# Designing a minibinder against a Bet v I family protein

The target is a Bet v I/Major latex protein domain-containing protein.

Target sequence: MTVRTDAVNKEALTYDSTVIDGDILLGFIESIETHLVVVPTADGGSITKTTAILHTKGDAVVPEENIKFADEQNTALFKAIEAYLIAN

Starting binder: PNFEKLFRFFSRINFLFLLKNKKARLKELKMTFKADGNTYQFTIELTYDSPSVVDSALDIFDELEKL

Folding the sequences together gives this model.
Amino acid sequence: MTVRTDAVNKEALTYDSTVIDGDILLGFIESIETHLVVVPTADGGSITKTTAILHTKGDAVVPEENIKFADEQNTALFKAIEAYLIAN
Amino acid sequence: PNFEKLFRFFSRINFLFLLKNKKARLKELKMTFKADGNTYQFTIELTYDSPSVVDSALDIFDELEKL
């Protein structure tokens, strides 16, 4: 996997990169932009915002069922890790 | 095409924050999706109860550059 670091702003706490090559592109994705920002909140907490932007090749269309499946797996994995960290 | 690898990559970025900040509790998870032509945008927003996530941000940026 080949990732290009596009920008890092240590004052704004932003990190921008682009995946330009690798198996993760699945043969129909030209690139994946990743944009990350970390922000403190007024109540003493924090927020992370992670954005992935997929640029597909030609007329490729991402099936909705694949999006829903991956979204469900991602949510389940986050909940499992959260539960593990709380218990330990 | 199997999107599992794609979502695992996207999720790993967020998991680094969880692993570096074991004492911080996740308060809220918000996900959005947008599609426009050849552009597909996925956003995950995580809200934590601790400022430690902010303190670890630069270390995590350094780890991301190692991918």

All structures and binding effects here are computed predictions, and experiments might show something different.

## Helix 1 and the neighboring strands

The first mutant combines N14E and K22P. In the starting binder, Asn14 on helix 1 hydrogen-bonds to target Thr50 and touches Phe78, while the binder's loop residue Lys22 rests on target Leu85. The pair is expected to enhance affinity and becomes the baseline. Glu14 keeps the old contacts and adds hydrogen bonds to target Thr48 and the Thr50 backbone, whereas Pro22 only grazes Leu85. Glutamate's longer reach plausibly helps, although the proline may also contribute.

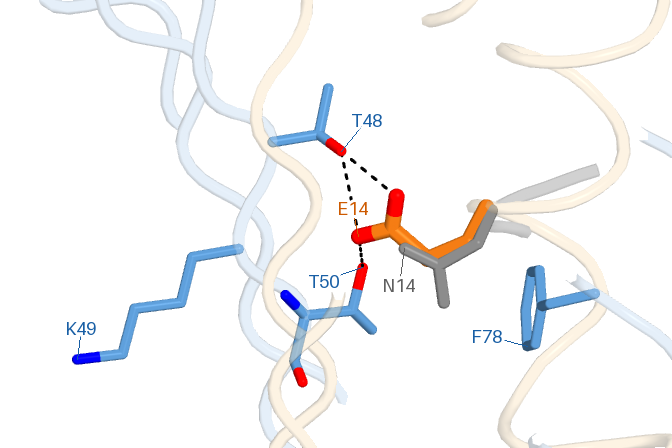
Binder mutation N14E, with the old side chain in gray, the new one in orange, and target Thr48, Lys49, Thr50 and Phe78 in blue. Dashes in these pictures mark polar contacts in a single prediction; only those that persist from model to model count as bonds in the text.

Next come F42I and Y48F on binder strand 2. Phe42 pairs its backbone with target Ala52 and contacts Leu54 and Ile67; binder Tyr48 pairs with and lies against target Ser46. Predicted affinity is about the same, so the baseline stays. Those side-chain contacts disappear but the backbone bonds survive, suggesting that strand pairing matters more here.

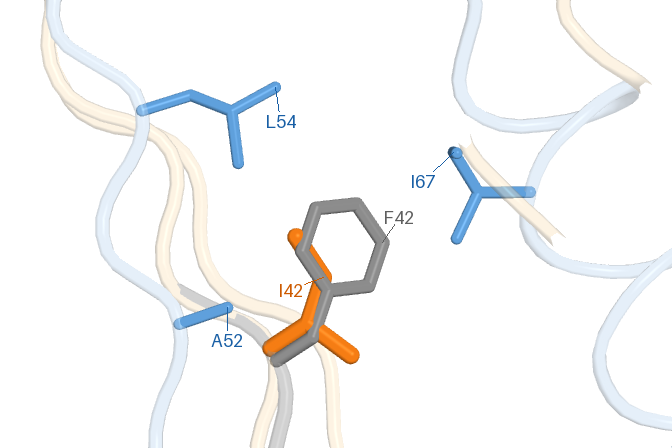
Binder mutation F42I beside target Ala52, Leu54 and Ile67.

F10L and A35Q alter helix 1 and strand 1. Binder Phe10 sits against target Ile32, Ala52 and Leu54, while binder Ala35 has no consistent partner. The calculation favors this mutant, and both mutations carry forward. Leu10 touches the same hydrophobic patch, and Gln35 makes no lasting contact. A smaller side chain may let the helix settle better, but the local contacts do not explain the gain.

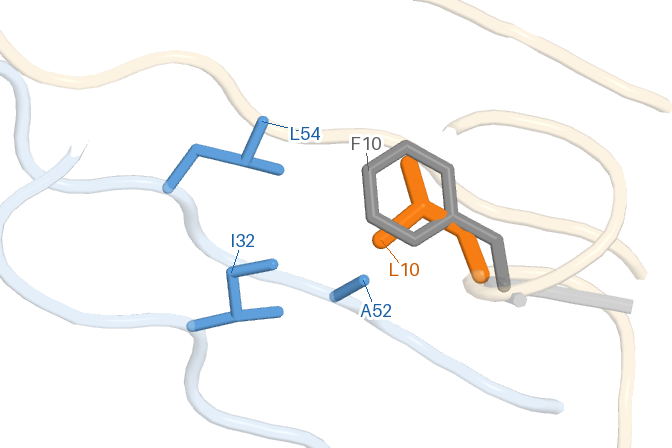
Binder mutation F10L with target Ile32, Ala52 and Leu54.

L10F and E14N restore two starting residues, replacing Leu10 on that hydrophobic patch and Glu14 at target Thr48 and Thr50. Expected affinity falls sharply, and the baseline is kept. Phe10 now lies against target Thr50, Thr51 and Ala52, and Asn14 retains only its contact with target Phe78. Both the shifted ring and the lost hydrogen bonds could be responsible.

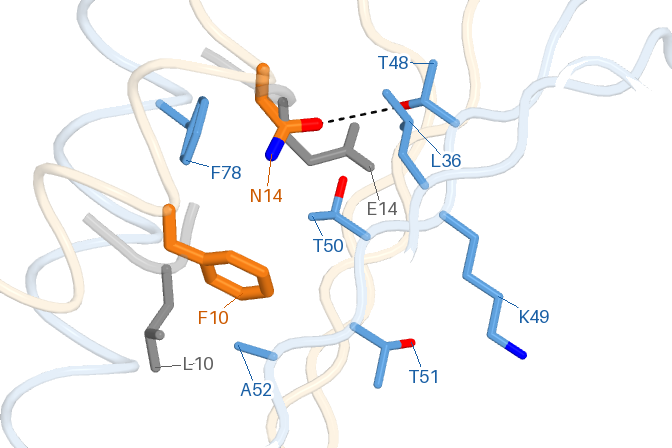
Binder mutations E14N and L10F near target Thr48, Thr50, Thr51, Ala52 and Phe78.

In the mutant with L6V and L29M, the outgoing residues are Leu6 on helix 1, which touches target Leu26, Ile29 and Leu54, and Leu29 on strand 1, which touches target Phe78. It is strongly disfavored by the calculation and set aside. Val6 reaches only Leu54, while Met29 keeps Phe78 and adds target Thr75. Valine, shorter and less suited to a helix, is the likelier cause.

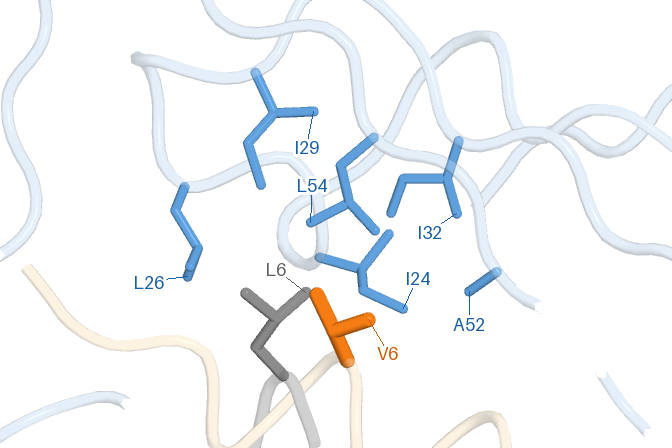
Binder mutation L6V near target Leu26, Ile29 and Leu54.

K5P and I44L follow. Lys5 on binder helix 1 brushes target Ile24; Ile44 on binder strand 2 pairs with target Thr50 and rests against both it and Phe78. Together the mutations are expected to reduce affinity greatly, so neither is kept. Pro5 remains peripheral, and Leu44 holds only the backbone bond. Lost packing may matter, and proline, which lacks a backbone NH, may disturb the helix: neighboring Glu4 and Leu6 lose touch with target Phe69 and Leu26, respectively.

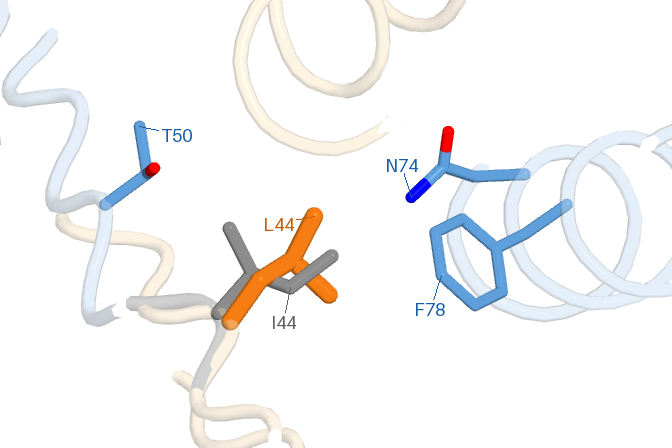
Binder mutation I44L with target Thr50, Asn74 and Phe78.

## Helix 2 and contacts along the target's long helix

Q41T and L58P change strand 2, where Gln41 contacts target Thr51, and helix 2, where Leu58 contacts target Lys10 and Leu13. The calculation shows no clear preference, leaving the baseline in place. Thr41 makes only glancing contacts, and Pro58 keeps the leucine's partners. That preserved packing may be why a proline is tolerated at this helical position.

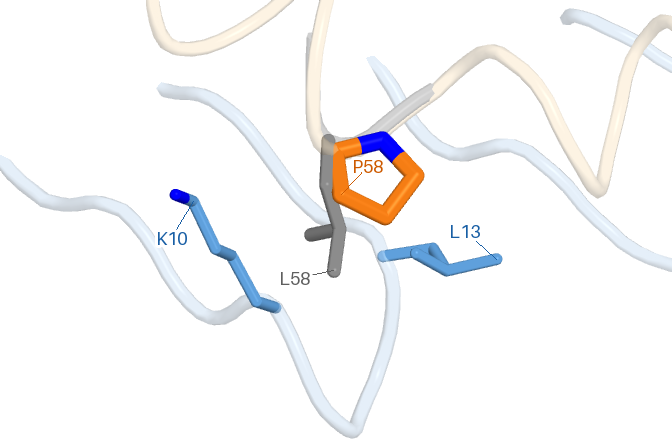
Binder mutation L58P beside target Lys10 and Leu13.

Another mutant pairs F15M with I44L. Phe15 on binder helix 1 lies against Leu77, Phe78 and Ile81 of the target's long helix, and binder Ile44 touches target Thr50 and Phe78. Expected affinity hardly moves, and the baseline stands. Met15 covers the same residues, so a flexible hydrophobic chain seems able to replace the ring. Leu44 keeps its backbone bond and, this time, Phe78. Its tolerance here points toward K5P as the main problem in the earlier pairing.

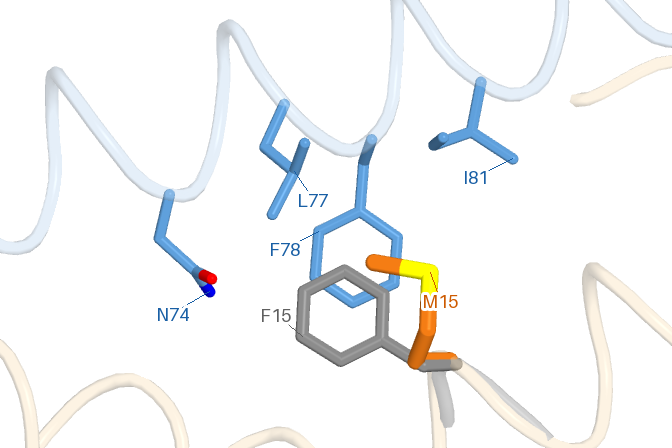
Binder mutation F15M with target Leu77, Phe78 and Ile81.

N2S and R8Q lie near the binder's N-terminus. The loop residue Asn2 skims target Leu26, and Arg8 on helix 1 leans on target Leu77. A large reduction in affinity is predicted, and both are dropped. Ser2 meets target Phe69, Gln8 has no stable contact, and binder Pro1 and Phe3 leave target Phe28. This end of the binder appears to shift, though either mutation could be the cause.

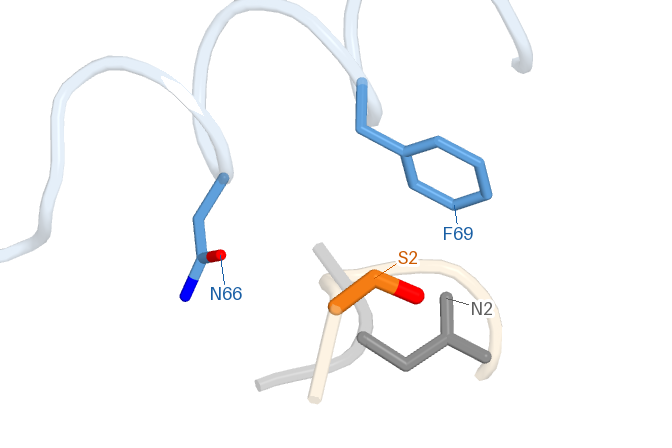
Binder mutation N2S near target Asn66 and Phe69.

L46Y comes with D62Q. Leu46 on binder strand 2 pairs with target Thr48 and touches Phe78, while Asp62 on helix 2 forms a salt bridge with target Lys10. The calculation strongly disfavors the mutant, so the baseline holds. Tyr46 preserves the leucine's contacts, but neutral Gln62 loses the salt bridge. The cost may come from that missing charge pair, from fitting a bulkier polar ring beside Phe78, or from both.

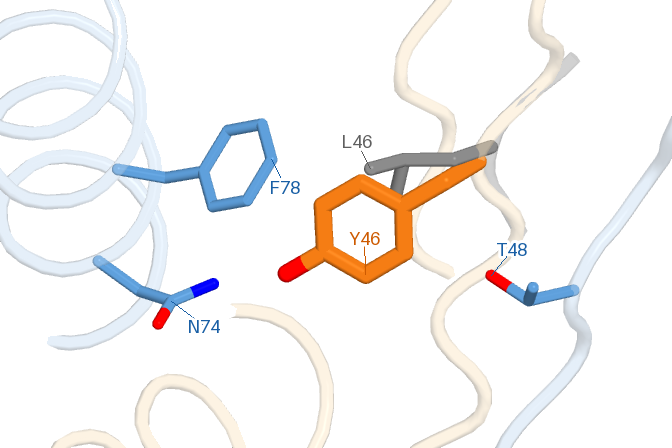
Binder mutation L46Y with target Thr48, Asn74 and Phe78.

M31N and V53T introduce polar side chains. Met31 on binder strand 1 lies across target Asp71, Asn74 and Thr75, and Val53 on helix 2 touches target Ser46. Affinity is expected to stay about level, and neither is adopted. Asn31 hydrogen-bonds to Asp71 and Thr75, and Thr53 to Ser46. These new bonds may only repay the cost of taking polar groups out of water.

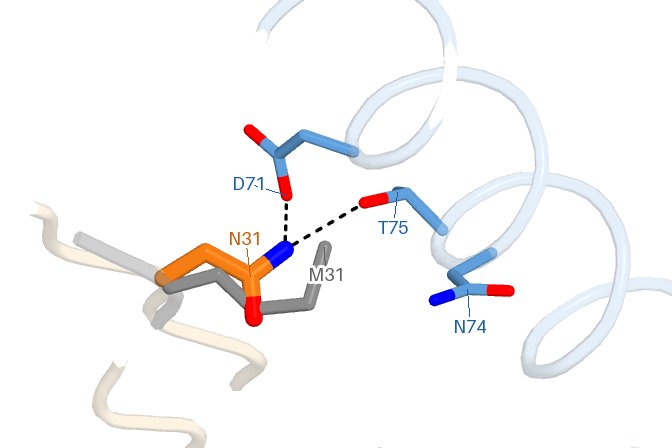
Binder mutation M31N beside target Asp71, Asn74 and Thr75.

## The paired strand and the hydrophobic core

Y40L and Q41T are neighbors on binder strand 2. Tyr40 pairs with target Leu54, touches Thr56 and Val62, and hydrogen-bonds to the Val62 backbone; binder Gln41 contacts target Thr51. Favored by the calculation, this mutant becomes the baseline. Leu40 keeps the strand pairing and nestles against Leu54 and Thr56, while Thr41 makes little contact. Binder Gln35, introduced earlier, now takes over the bond to Val62, perhaps because leucine leaves it room. Q41T previously appeared in a neutral mutant, which suggests, without proving, that Y40L matters more.

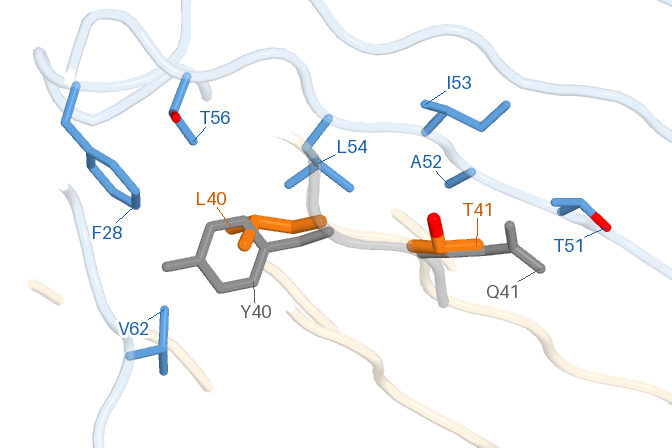
Binder mutations Y40L and Q41T near target Thr51, Leu54, Thr56 and Val62.

L10K and L46E place charges where binder Leu10 touches target Ile32 and Leu54 and binder Leu46 touches target Phe78. They are expected to reduce affinity substantially and are discarded. Lys10 leaves its patch and merely grazes target Asn74. Glu46 keeps its backbone pairing and adds a hydrogen bond to target Thr48, but loses Phe78. Charged groups are costly to bury and probably suit these nonpolar surfaces poorly.

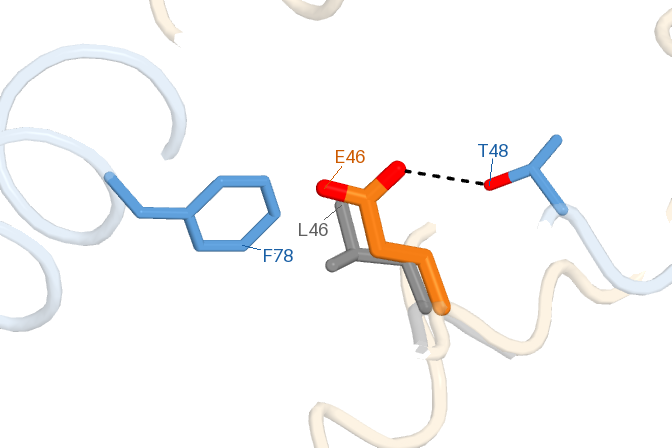
Binder mutation L46E with target Thr48 and Phe78.

F7M and I44A replace Phe7 on binder helix 1, which spans target Ile67, Ala70, Asp71 and Asn74, and binder Ile44, which contacts target Thr50 and Phe78. The calculation disfavors the pair, and the baseline remains. Met7 no longer reaches Ile67, and Ala44 retains only its backbone bond. Thinner hydrophobic packing is the likely reason, though the two contributions cannot be separated.

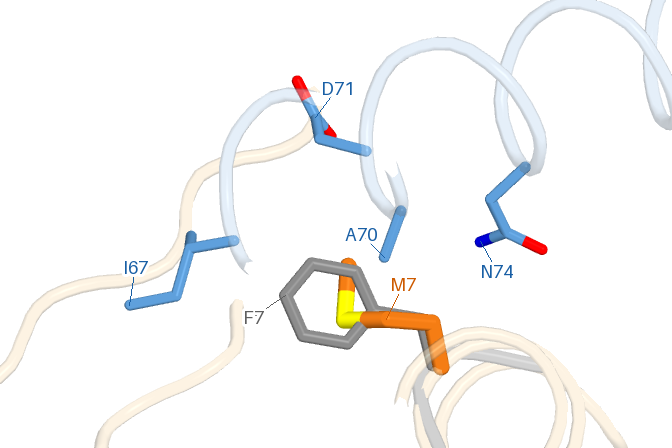
Binder mutation F7M beside target Ile67, Ala70, Asp71 and Asn74.

L6F and F33L exchange residue types between helix 1 and strand 1. Binder Leu6 contacts target Leu26, Ile29 and Leu54, and binder Phe33 contacts target Val62 and Ile67. Predicted affinity drops steeply, so neither carries forward. Phe6 keeps Leu54 but otherwise moves to target Ile24, Ile32 and Ala52, while Leu33 loses Val62. Together with the Val6 mutant, this hints that position 6 needs leucine's shape, although each had a second mutation.

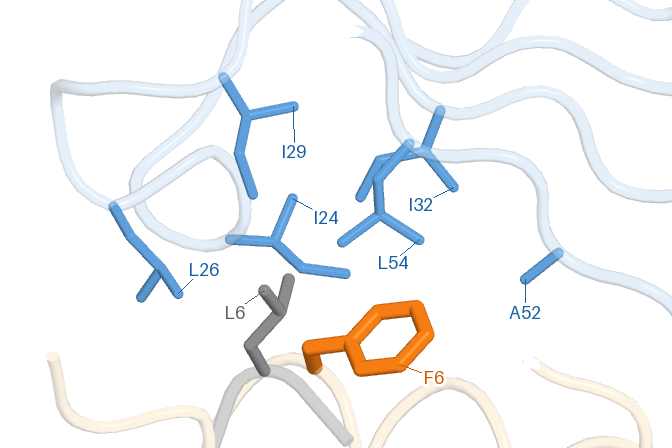
Binder mutation L6F among target Ile24, Leu26, Ile29, Ile32, Ala52 and Leu54.

E14Q and L40Y alter binder Glu14, which hydrogen-bonds to target Thr48 and Thr50, and binder Leu40, which rests on target Leu54 and Thr56. The mutant is heavily disfavored by the calculation, and the baseline is unchanged. Gln14 still bonds to both threonines, but its backbone partner switches from Thr50 to Thr48. Tyr40 reclaims target Val62, and binder Gln35 loses it. A carboxylate may suit the threonine site better than an amide, but the returning tyrosine could share the blame.

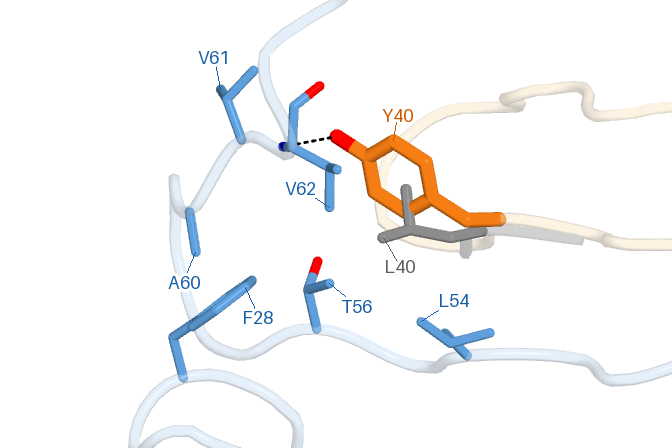
Binder mutation L40Y with target Leu54, Thr56 and Val62.

## The whole interface

The best design carries F10L, N14E, K22P, A35Q, Y40L and Q41T. The calculation strongly favors it over the start, and its interface is predicted with confidence.

Final binder: PNFEKLFRFLSRIEFLFLLKNPKARLKELKMTFKQDGNTLTFTIELTYDSPSVVDSALDIFDELEKL

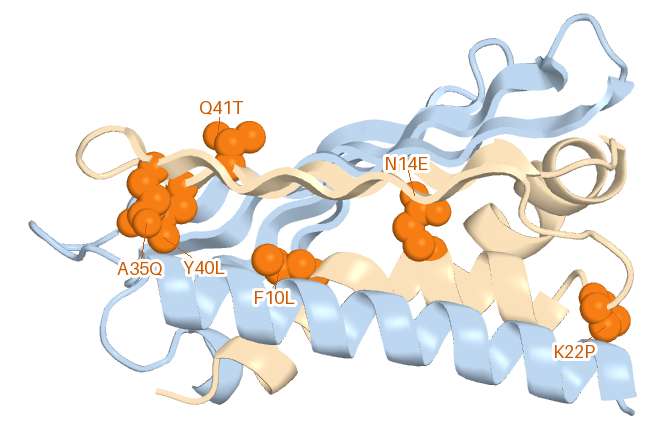
The final complex, with the target in pale blue, the binder in pale orange, and side chains that differ from the start as orange spheres.

The predictions favor a binder that extends the target's sheet, with binder positions 38, 40, 42, 44, 46 and 48 pairing their backbones along the target strand from Thr56 to Ser46. Around this, they favor well-fitted hydrophobic side chains: binder leucines 6, 10 and 40 around target Leu54, binder Phe7 and Phe33 against target Ile67, and binder Phe15, Ile44 and Leu46 around target Phe78. Methionine at 15 with leucine at 44 appears acceptable.

The preferred polar contacts join binder Glu14 to target Thr48 and Thr50, binder Gln35 to the target's Val62 backbone, and binder Asp62 to target Lys10. Extra hydrogen bonds from binder positions 31 and 53 bring no predicted gain.

Because the mutations come in pairs, advice on single positions is inferred. With that limit, the predictions argue against charges at binder positions 10 and 46, resizing Leu6, trimming Phe7 and Ile44, a neutral amide at 14 or 62, and disturbing the start of helix 1 with Pro5 or with changes to Asn2 and Arg8.